# Fitting a nanobody to a Roadblock/LC7 domain

The surface our binder covers is a largely helical face of a bacterial Roadblock/LC7 domain-containing protein, where arginine, lysine and glutamate lie among tyrosine, methionine and proline. The binder is a 121-residue nanobody, numbered sequentially rather than by an antibody scheme.

Target: MIFQTVLDEIVQRAEGVLGVVIMGMDGIAIGEHIVDPSCSIQTVGIEYATAIKSIQNAAGSLSAGDVHEVIINTTSNVILLRLITPEYFVALAMTPDGNHGKARYLLRMAMPQLVEEFR

Starting binder: QVQLVESGGGLVQAGGSLRLSCAASGFTSDIYITHWYRQAPGKEREWVAAIGSIDDLTHYADSVKGRFTISRDNAKNTVYLQMNSLKPEDTAVYYCNVEEFPDSFTVRNYWGQGTQVTVSA

Predicted starting complex, target first:
Amino acid sequence: MIFQTVLDEIVQRAEGVLGVVIMGMDGIAIGEHIVDPSCSIQTVGIEYATAIKSIQNAAGSLSAGDVHEVIINTTSNVILLRLITPEYFVALAMTPDGNHGKARYLLRMAMPQLVEEFR
Amino acid sequence: QVQLVESGGGLVQAGGSLRLSCAASGFTSDIYITHWYRQAPGKEREWVAAIGSIDDLTHYADSVKGRFTISRDNAKNTVYLQMNSLKPEDTAVYYCNVEEFPDSFTVRNYWGQGTQVTVSA
């Protein structure tokens, strides 16, 4: 219930969100909110989970510390990925003209609450 | 550039109250988060509370929920941490942190110098 409440609030407060999901690195979604029916946010999460794992491995090899966020800017959309723990993340898809700064802020504000759920 | 000045720390008996202030200036963005962190001797710095700049969202660590209240006075550009029912384990240096989101891809972090809170048994 907390996961869904957090996602619903993010979508309510940010403009331009196409969809958002909380997902484990195993590709299993534990919450989602789809705004645009054509947004396959679970598929986006599954595909980028592999990328996040590769980025985490690279950060480890470079002694860079923990990965906090990954931002992917494409012609079609912007994908915001934010780590909750090393094993769980939020993926949020936005239109290219959405307020990405506000969305990043909202994801960051949600992290303390989400982190507590995975203690 | 953002400058942060903490105040309000001191010595208080268990069960007492203190109010910390974080006065801020020099913001270049309307979108930022003000946090309080604390660090006890020999321990890792831990997050305590946060308040958002644009919607007054607040969050608290479980260890302080119900006892601490974070608030903002926009006219004074000051964030407060009201600490009630203080316990000896709340003893720490308390730091104000601003996490500023000036554009879609940048994050800037600013820290104050800290204010000591000591709670005697």

Every structure here is modelled, and every effect on binding is predicted from those models rather than measured. Each variant carries one or more swaps in the binder and is compared with the reference, the best design so far.

## 1. D55->M

Binder D55, in CDR2, forms a salt bridge with target R13 and both hydrogen-bonds to and rests against target Y105. Does D55->M reduce the binder's affinity for the target?

Result: No, predicted affinity seems steady, and the starting design remains the reference. M55 lies against target R13, while binder L57 loses that contact and binder I54 gains a backbone hydrogen bond to target Y105. The new interactions may offset the lost charge pair.

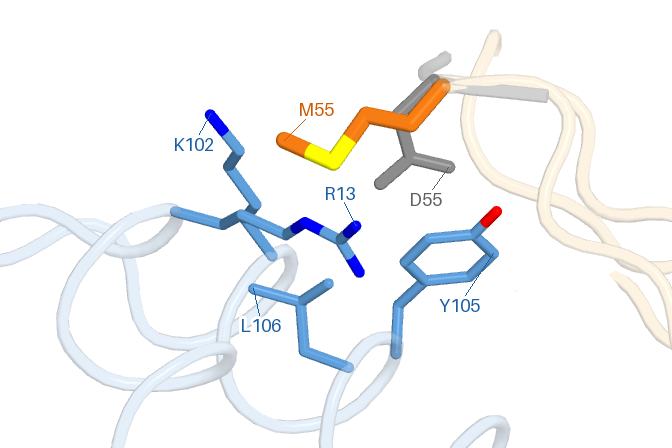
D55->M beside target R13, K102, Y105 and L106, with the old side chain gray, the new one orange and target residues blue. In every panel, a dashed line is a polar contact in that particular model; the text counts only contacts that most of the models share.

## 2. Y32->R, G52->D, D55->T

Binder Y32 (CDR1) grazes target Y105, G52 (CDR2) grazes target Y105 and M109, and D55 pairs with target R13. Is combining Y32->R, G52->D and D55->T deleterious to binding?

Result: Yes, it is predicted to be severely deleterious, and we drop it. No reliable bound arrangement emerges. Aspartate may not fit where glycine has no side chain, but these swaps cannot be judged separately.

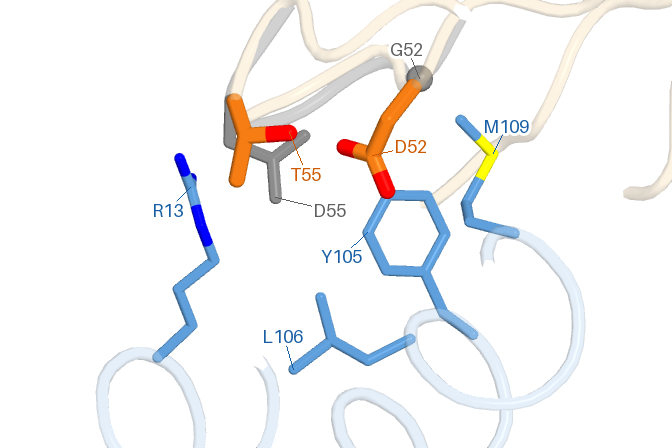
D55->T and G52->D, laid onto the earlier design's pose, with target R13, Y105, L106 and M109.

## 3. H35->E, I51->V, G52->Y

Binder H35 (CDR1) brushes target R108, I51 (CDR2) brushes target M109, and G52 sits lightly against target Y105 and M109. Where does the variant with H35->E, I51->V and G52->Y stand relative to the reference?

Result: Far behind in predicted binding, so it is discarded. Again the model cannot place the binder with confidence. This variant and the previous one both replace G52, which suggests that space there is tight, though their other swaps could be responsible.

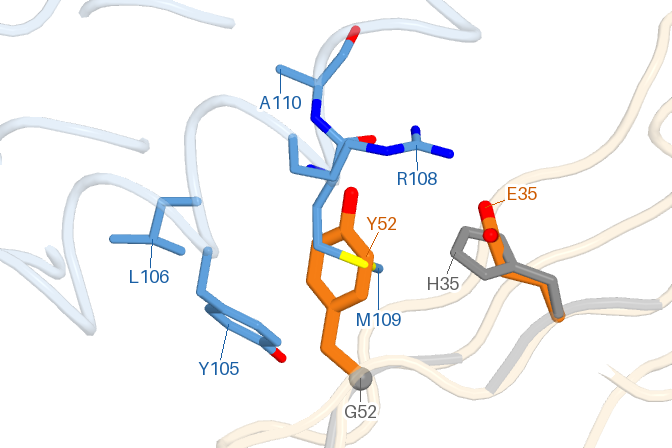
G52->Y and H35->E, laid onto the earlier design's pose, with target Y105, L106, R108, M109 and A110.

## 4. S53->T

Binder S53, in CDR2, hydrogen-bonds through its backbone to target Y105. Does S53->T raise, lower or preserve binding?

Result: It raises predicted binding, and this variant becomes the reference. T53 keeps the backbone bond, and binder I54 adds its own to target Y105. Binder D55 gives up its hydrogen bond to that tyrosine but gains a salt bridge with target K102, and framework W47 reaches target Q113. Packing is lost between binder E99 and target R108, and between binder F101 and target R104. Threonine's branched side chain restricts the backbone, so it may settle CDR2 into a better fit.

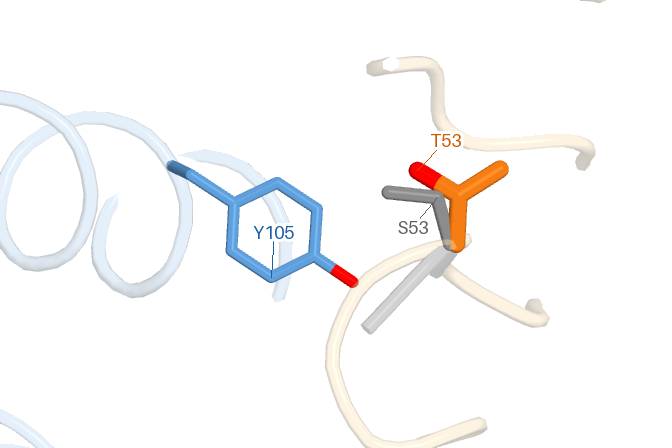
S53->T beside target Y105.

## 5. H35->F, D55->E, N109->Q

In the new reference, binder H35 skims target P112, D55 pairs with target R13 and K102, and N109 (CDR3) skims target R108. How should we rate H35->F, D55->E and N109->Q together?

Result: Neutral, most likely, by prediction, so none is kept. F35 packs against target R108 and P112, E55 retains only the R13 salt bridge, and Q109 makes no lasting contact. Binder E99 replaces V107 in packing against target R108, and binder D103 gains a backbone hydrogen bond to target R104. Gains and losses may cancel.

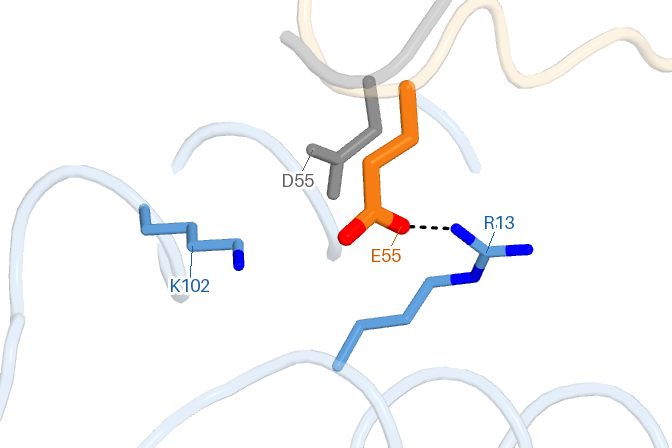
D55->E beside target R13 and K102.

## 6. S104->E

Binder S104, in CDR3, makes a backbone hydrogen bond to target R104. What happens to binding if we go with S104->E?

Result: Predicted binding is roughly unchanged, and the reference stands. E104 makes the same backbone bond but forms no salt bridge with the arginine. A contact made by the main chain probably depends little on the side chain.

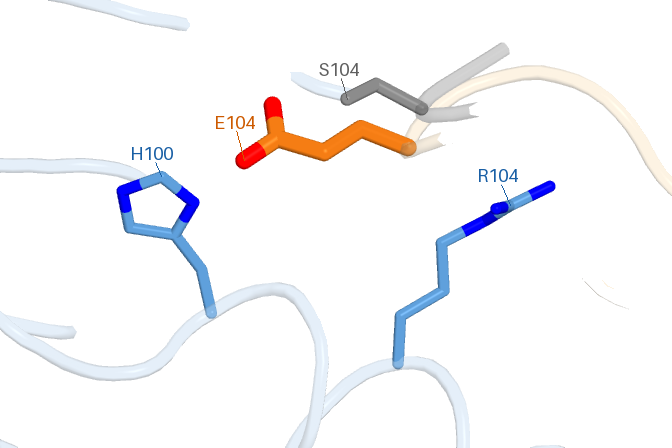
S104->E beside target H100 and R104.

## 7. G52->N, I54->V, L57->I

These swaps all lie in CDR2. Binder G52 grazes target Y105 and M109, I54 packs against target K102 and Y105, and L57 nestles among target E9, R13 and M109. Do G52->N, I54->V and L57->I together reduce affinity?

Result: Yes, predicted affinity falls sharply, and we set the variant aside. The model finds no dependable way to dock it. Replacing G52 is again a suspect, but two packing residues change with it.

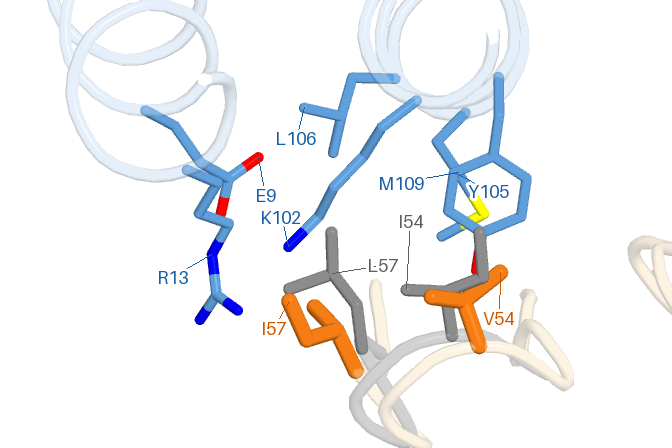
L57->I and I54->V, laid onto the earlier design's pose, with target E9, R13, K102, Y105, L106 and M109.

## 8. Y32->S, S104->E, F105->I

Binder Y32 grazes target Y105, and S104 has its backbone bond to target R104. Binder F105 (CDR3), which lay against target I71 and N73 at the start, now only brushes target R104. Is combining Y32->S, S104->E and F105->I deleterious?

Result: No, it is predicted to be advantageous, and all three swaps enter the reference. S32 still only grazes the tyrosine and E104 keeps its bond, while I105 adds a backbone hydrogen bond to target R104. CDR3 may now sit better along the arginine. Since S104->E alone is neutral, the gain probably involves one or both of the others, but neither is isolated.

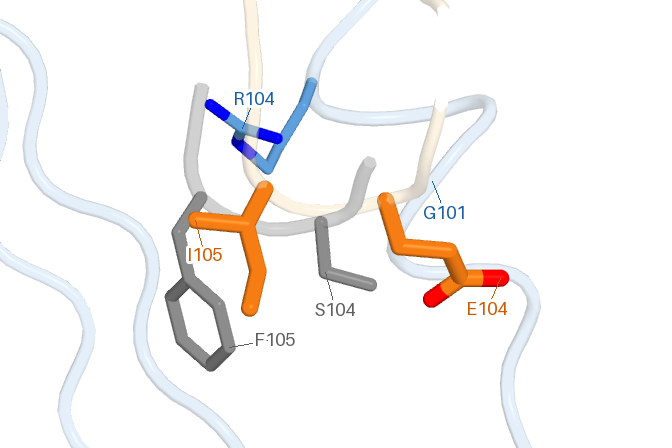
S104->E and F105->I beside target G101 and R104.

## 9. I31->F

Binder I31, in CDR1, rests against the ring of target Y105. Where does the I31->F variant stand relative to the reference?

Result: Behind it in predicted binding, so isoleucine stays. F31 holds no steady contact with the target. Aromatic rings can pack well together, but this spot seems to suit a smaller, branched side chain.

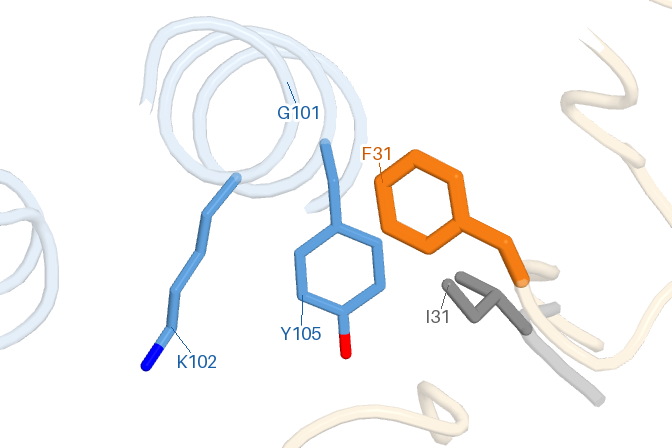
I31->F beside target G101, K102 and Y105.

## 10. L57->P

Binder L57 lies against target M109 and the long side chains of target E9 and R13. Does L57->P raise, lower or preserve binding?

Result: It greatly lowers predicted binding and is rejected. No trustworthy complex emerges. Proline has less reach than leucine, constrains the backbone and lacks an amide hydrogen, so it may both remove packing and distort CDR2.

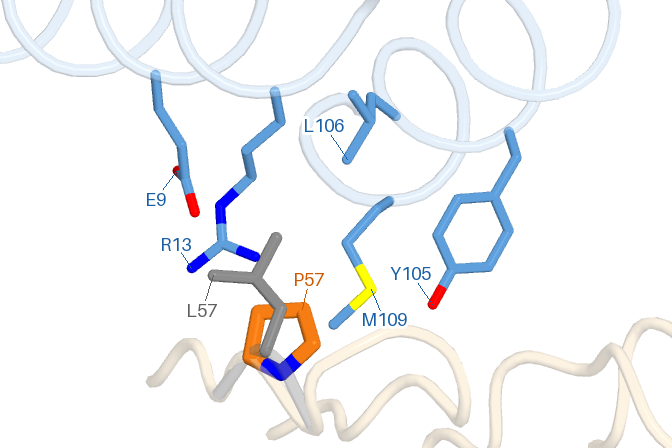
L57->P beside target E9, R13, Y105, L106 and M109.

## 11. I54->G

Binder I54 packs against target K102 and Y105, and its backbone hydrogen-bonds to the tyrosine. How should we rate I54->G?

Result: Very harmful, most likely, according to the prediction, so I54 remains. G54 keeps no stable contact, and binder D55 loses its salt bridge with target K102. Removing the side chain probably takes away hydrophobic packing and loosens the loop around it.

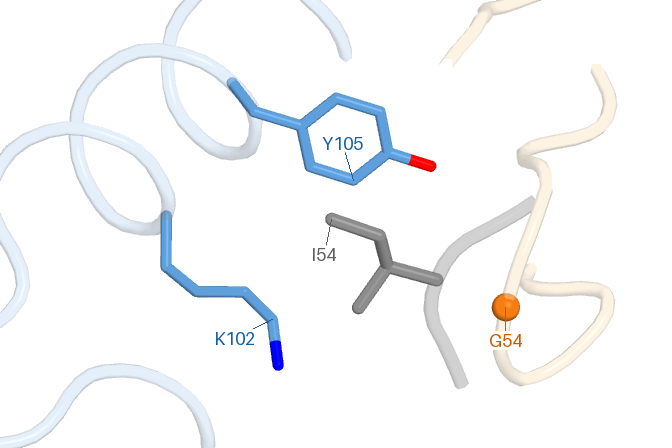
I54->G beside target K102 and Y105.

## 12. I54->V

We stay with binder I54 and its contacts with target K102 and Y105. What happens to binding if we go with I54->V?

Result: Nothing much, as predicted binding is about the same, and the reference is unchanged. V54 preserves both the packing and the backbone bond. Set beside glycine, this suggests that a branched hydrophobic side chain is useful here, while isoleucine's extra carbon is dispensable.

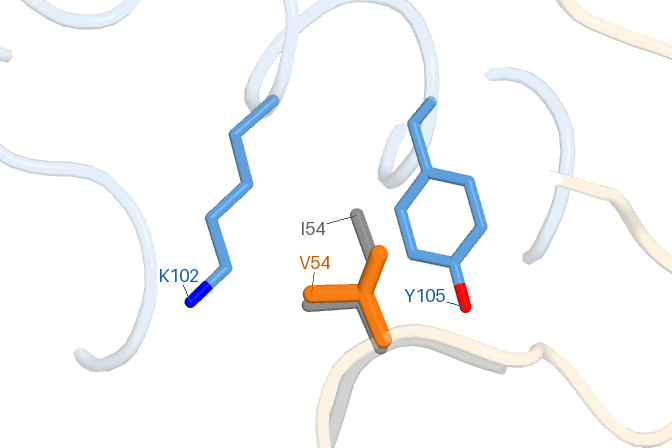
I54->V beside target K102 and Y105.

## 13. L57->I

Binder L57 touches target E9, R13 and M109, and isoleucine offers the same atoms differently arranged. Does L57->I reduce affinity?

Result: Yes, predicted affinity seems to decrease, and leucine stays. I57 retains target R13 and M109 but loses E9, perhaps because it branches closer to the backbone. Recall variant 7: on the present reference, I54->V is neutral and L57->I costs less than that whole trio did, which adds to the suspicion about G52->N.

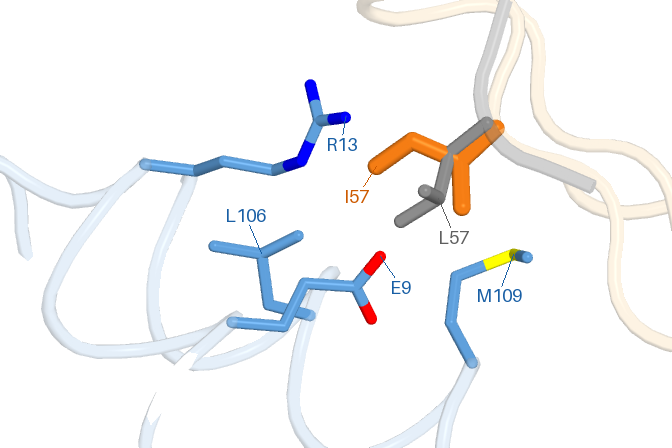
L57->I beside target E9, R13, L106 and M109.

## 14. P102->I

Binder P102, in CDR3, has no persistent contact with the target. Is P102->I deleterious to binding?

Result: No, it is predicted to be advantageous, and the reference now carries it. I102 makes no persistent contact either, so contacts do not explain the gain. Releasing proline's constraint might let CDR3 adopt a more suitable shape.

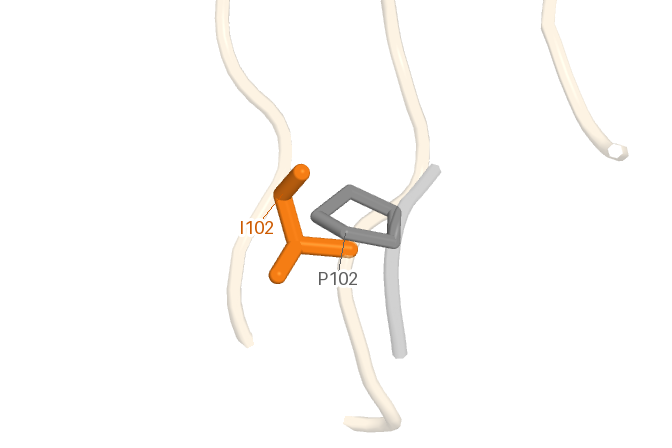
P102->I, with no target residue near enough to be drawn.

## 15. S32->D

Binder S32 makes only glancing contact with target Y105. Where does the S32->D variant stand relative to the reference?

Result: Level with it in predicted binding, so serine stays. D32 touches the tyrosine just as lightly, and its charge apparently finds no partner on the target.

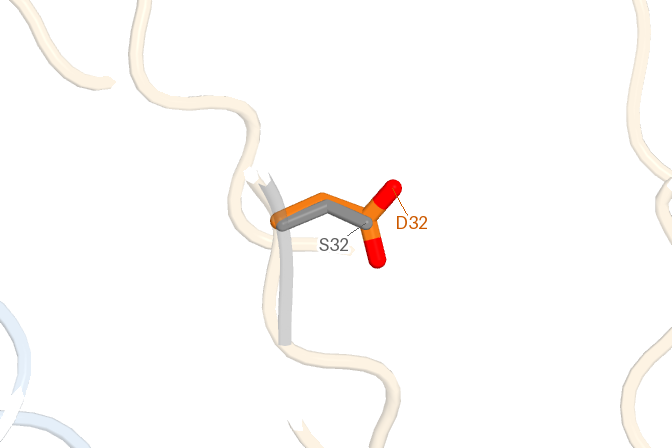
S32->D, with no target residue near enough to be drawn.

## 16. L57->M

Binder L57 still sits among target E9, R13 and M109. Does L57->M raise, lower or preserve binding?

Result: It lowers predicted binding and is not kept. M57 holds target E9 and R13 but trades M109 for L106. The flexible, unbranched chain may fill this space less snugly than leucine.

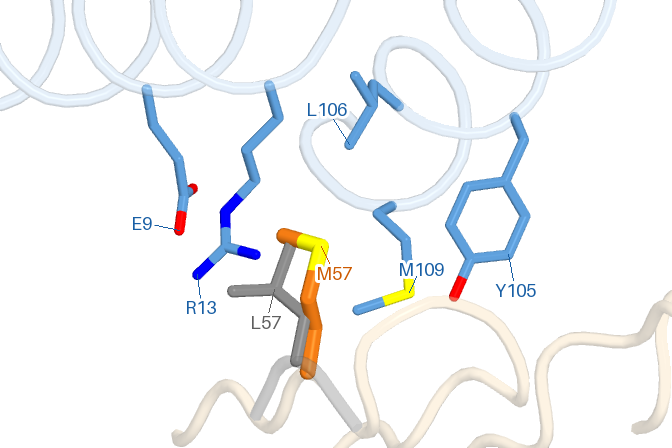
L57->M beside target E9, R13, Y105, L106 and M109.

## 17. L57->F

Phenylalanine offers a larger hydrophobic surface where binder L57 meets target E9, R13 and M109. How should we rate L57->F?

Result: Very harmful, most likely, in predicted binding, and leucine remains. F57 touches the same residues, so the contacts alone do not explain the loss. Taken with proline, isoleucine and methionine, it suggests that this site selects for leucine's shape, and that being hydrophobic is not enough.

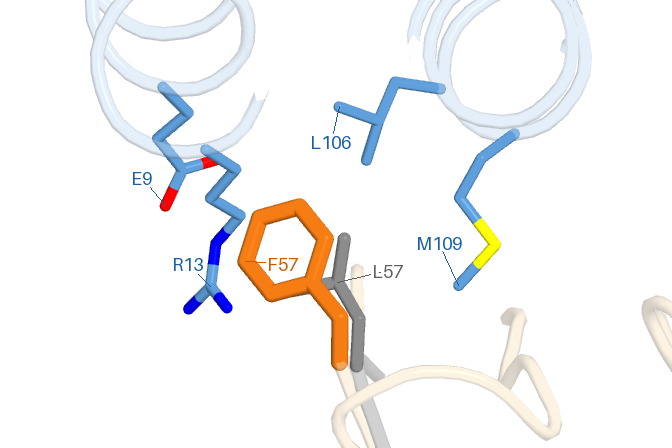
L57->F beside target E9, R13, L106 and M109.

## 18. S32->I

Binder S32 lies at the fringe of the interface, just brushing target Y105. What happens to binding if we go with S32->I?

Result: Predicted binding is roughly unchanged, and we keep serine. I32 also only brushes the tyrosine. Polar, charged and hydrophobic side chains fare alike here, probably because none engages the target much.

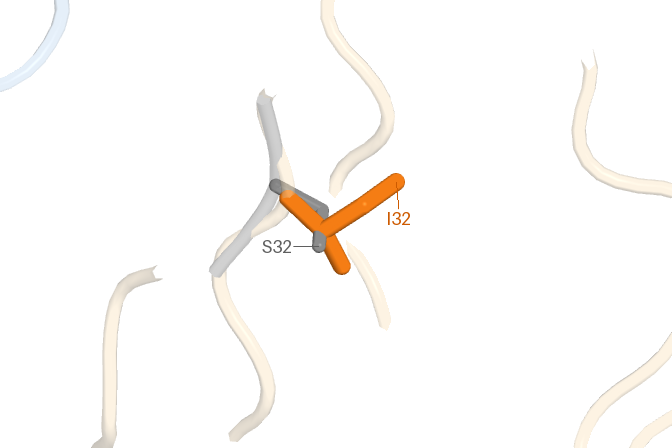
S32->I, with no target residue near enough to be drawn.

## The design and its target

The best design is variant 14, which carries Y32->S, S53->T, P102->I, S104->E and F105->I. Its interface is modelled with confidence, and its predicted binding is far better than the starting binder's.

Final binder: QVQLVESGGGLVQAGGSLRLSCAASGFTSDISITHWYRQAPGKEREWVAAIGTIDDLTHYADSVKGRFTISRDNAKNTVYLQMNSLKPEDTAVYYCNVEEFIDEITVRNYWGQGTQVTVSA

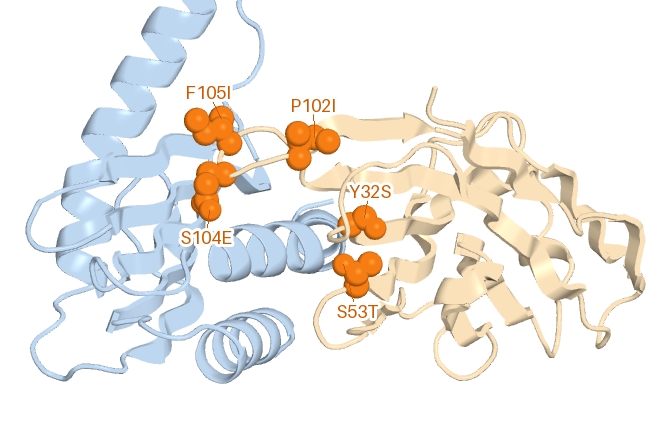
The whole final complex, with the target pale blue, the binder pale orange and side chains that differ from the start as orange spheres.

What does this target want from a binder? The predictions favor hydrophobic packing around target Y105, supplied by binder I31, I33, I54 and F101, together with backbone hydrogen bonds from T53 and I54. They prefer isoleucine to phenylalanine at binder position 31, threonine to serine at 53, and isoleucine or valine at 54. Against target E9, R13 and M109, they favor leucine at binder position 57 over every alternative tried.

Around this core, binder D55 pairs with target R13 and K102, although methionine does about as well in the starting design. Binder E99 pairs with target R108, H59 hydrogen-bonds to target E9, M109 and Q113, and W47 covers target P112 and Q113, but these three binder positions are never varied. In CDR3, the predicted interface uses the backbone of binder 104 and 105 to hold target R104, and isoleucine is favored over proline at binder 102. Binder position 32 accepts serine, aspartate or isoleucine.

The predictions argue against an aromatic ring at binder 31 or 57, glycine at 54, and proline at 57. They also favor leaving binder G52 alone, since every variant replacing it loses its modelled pose, though always in company with other swaps.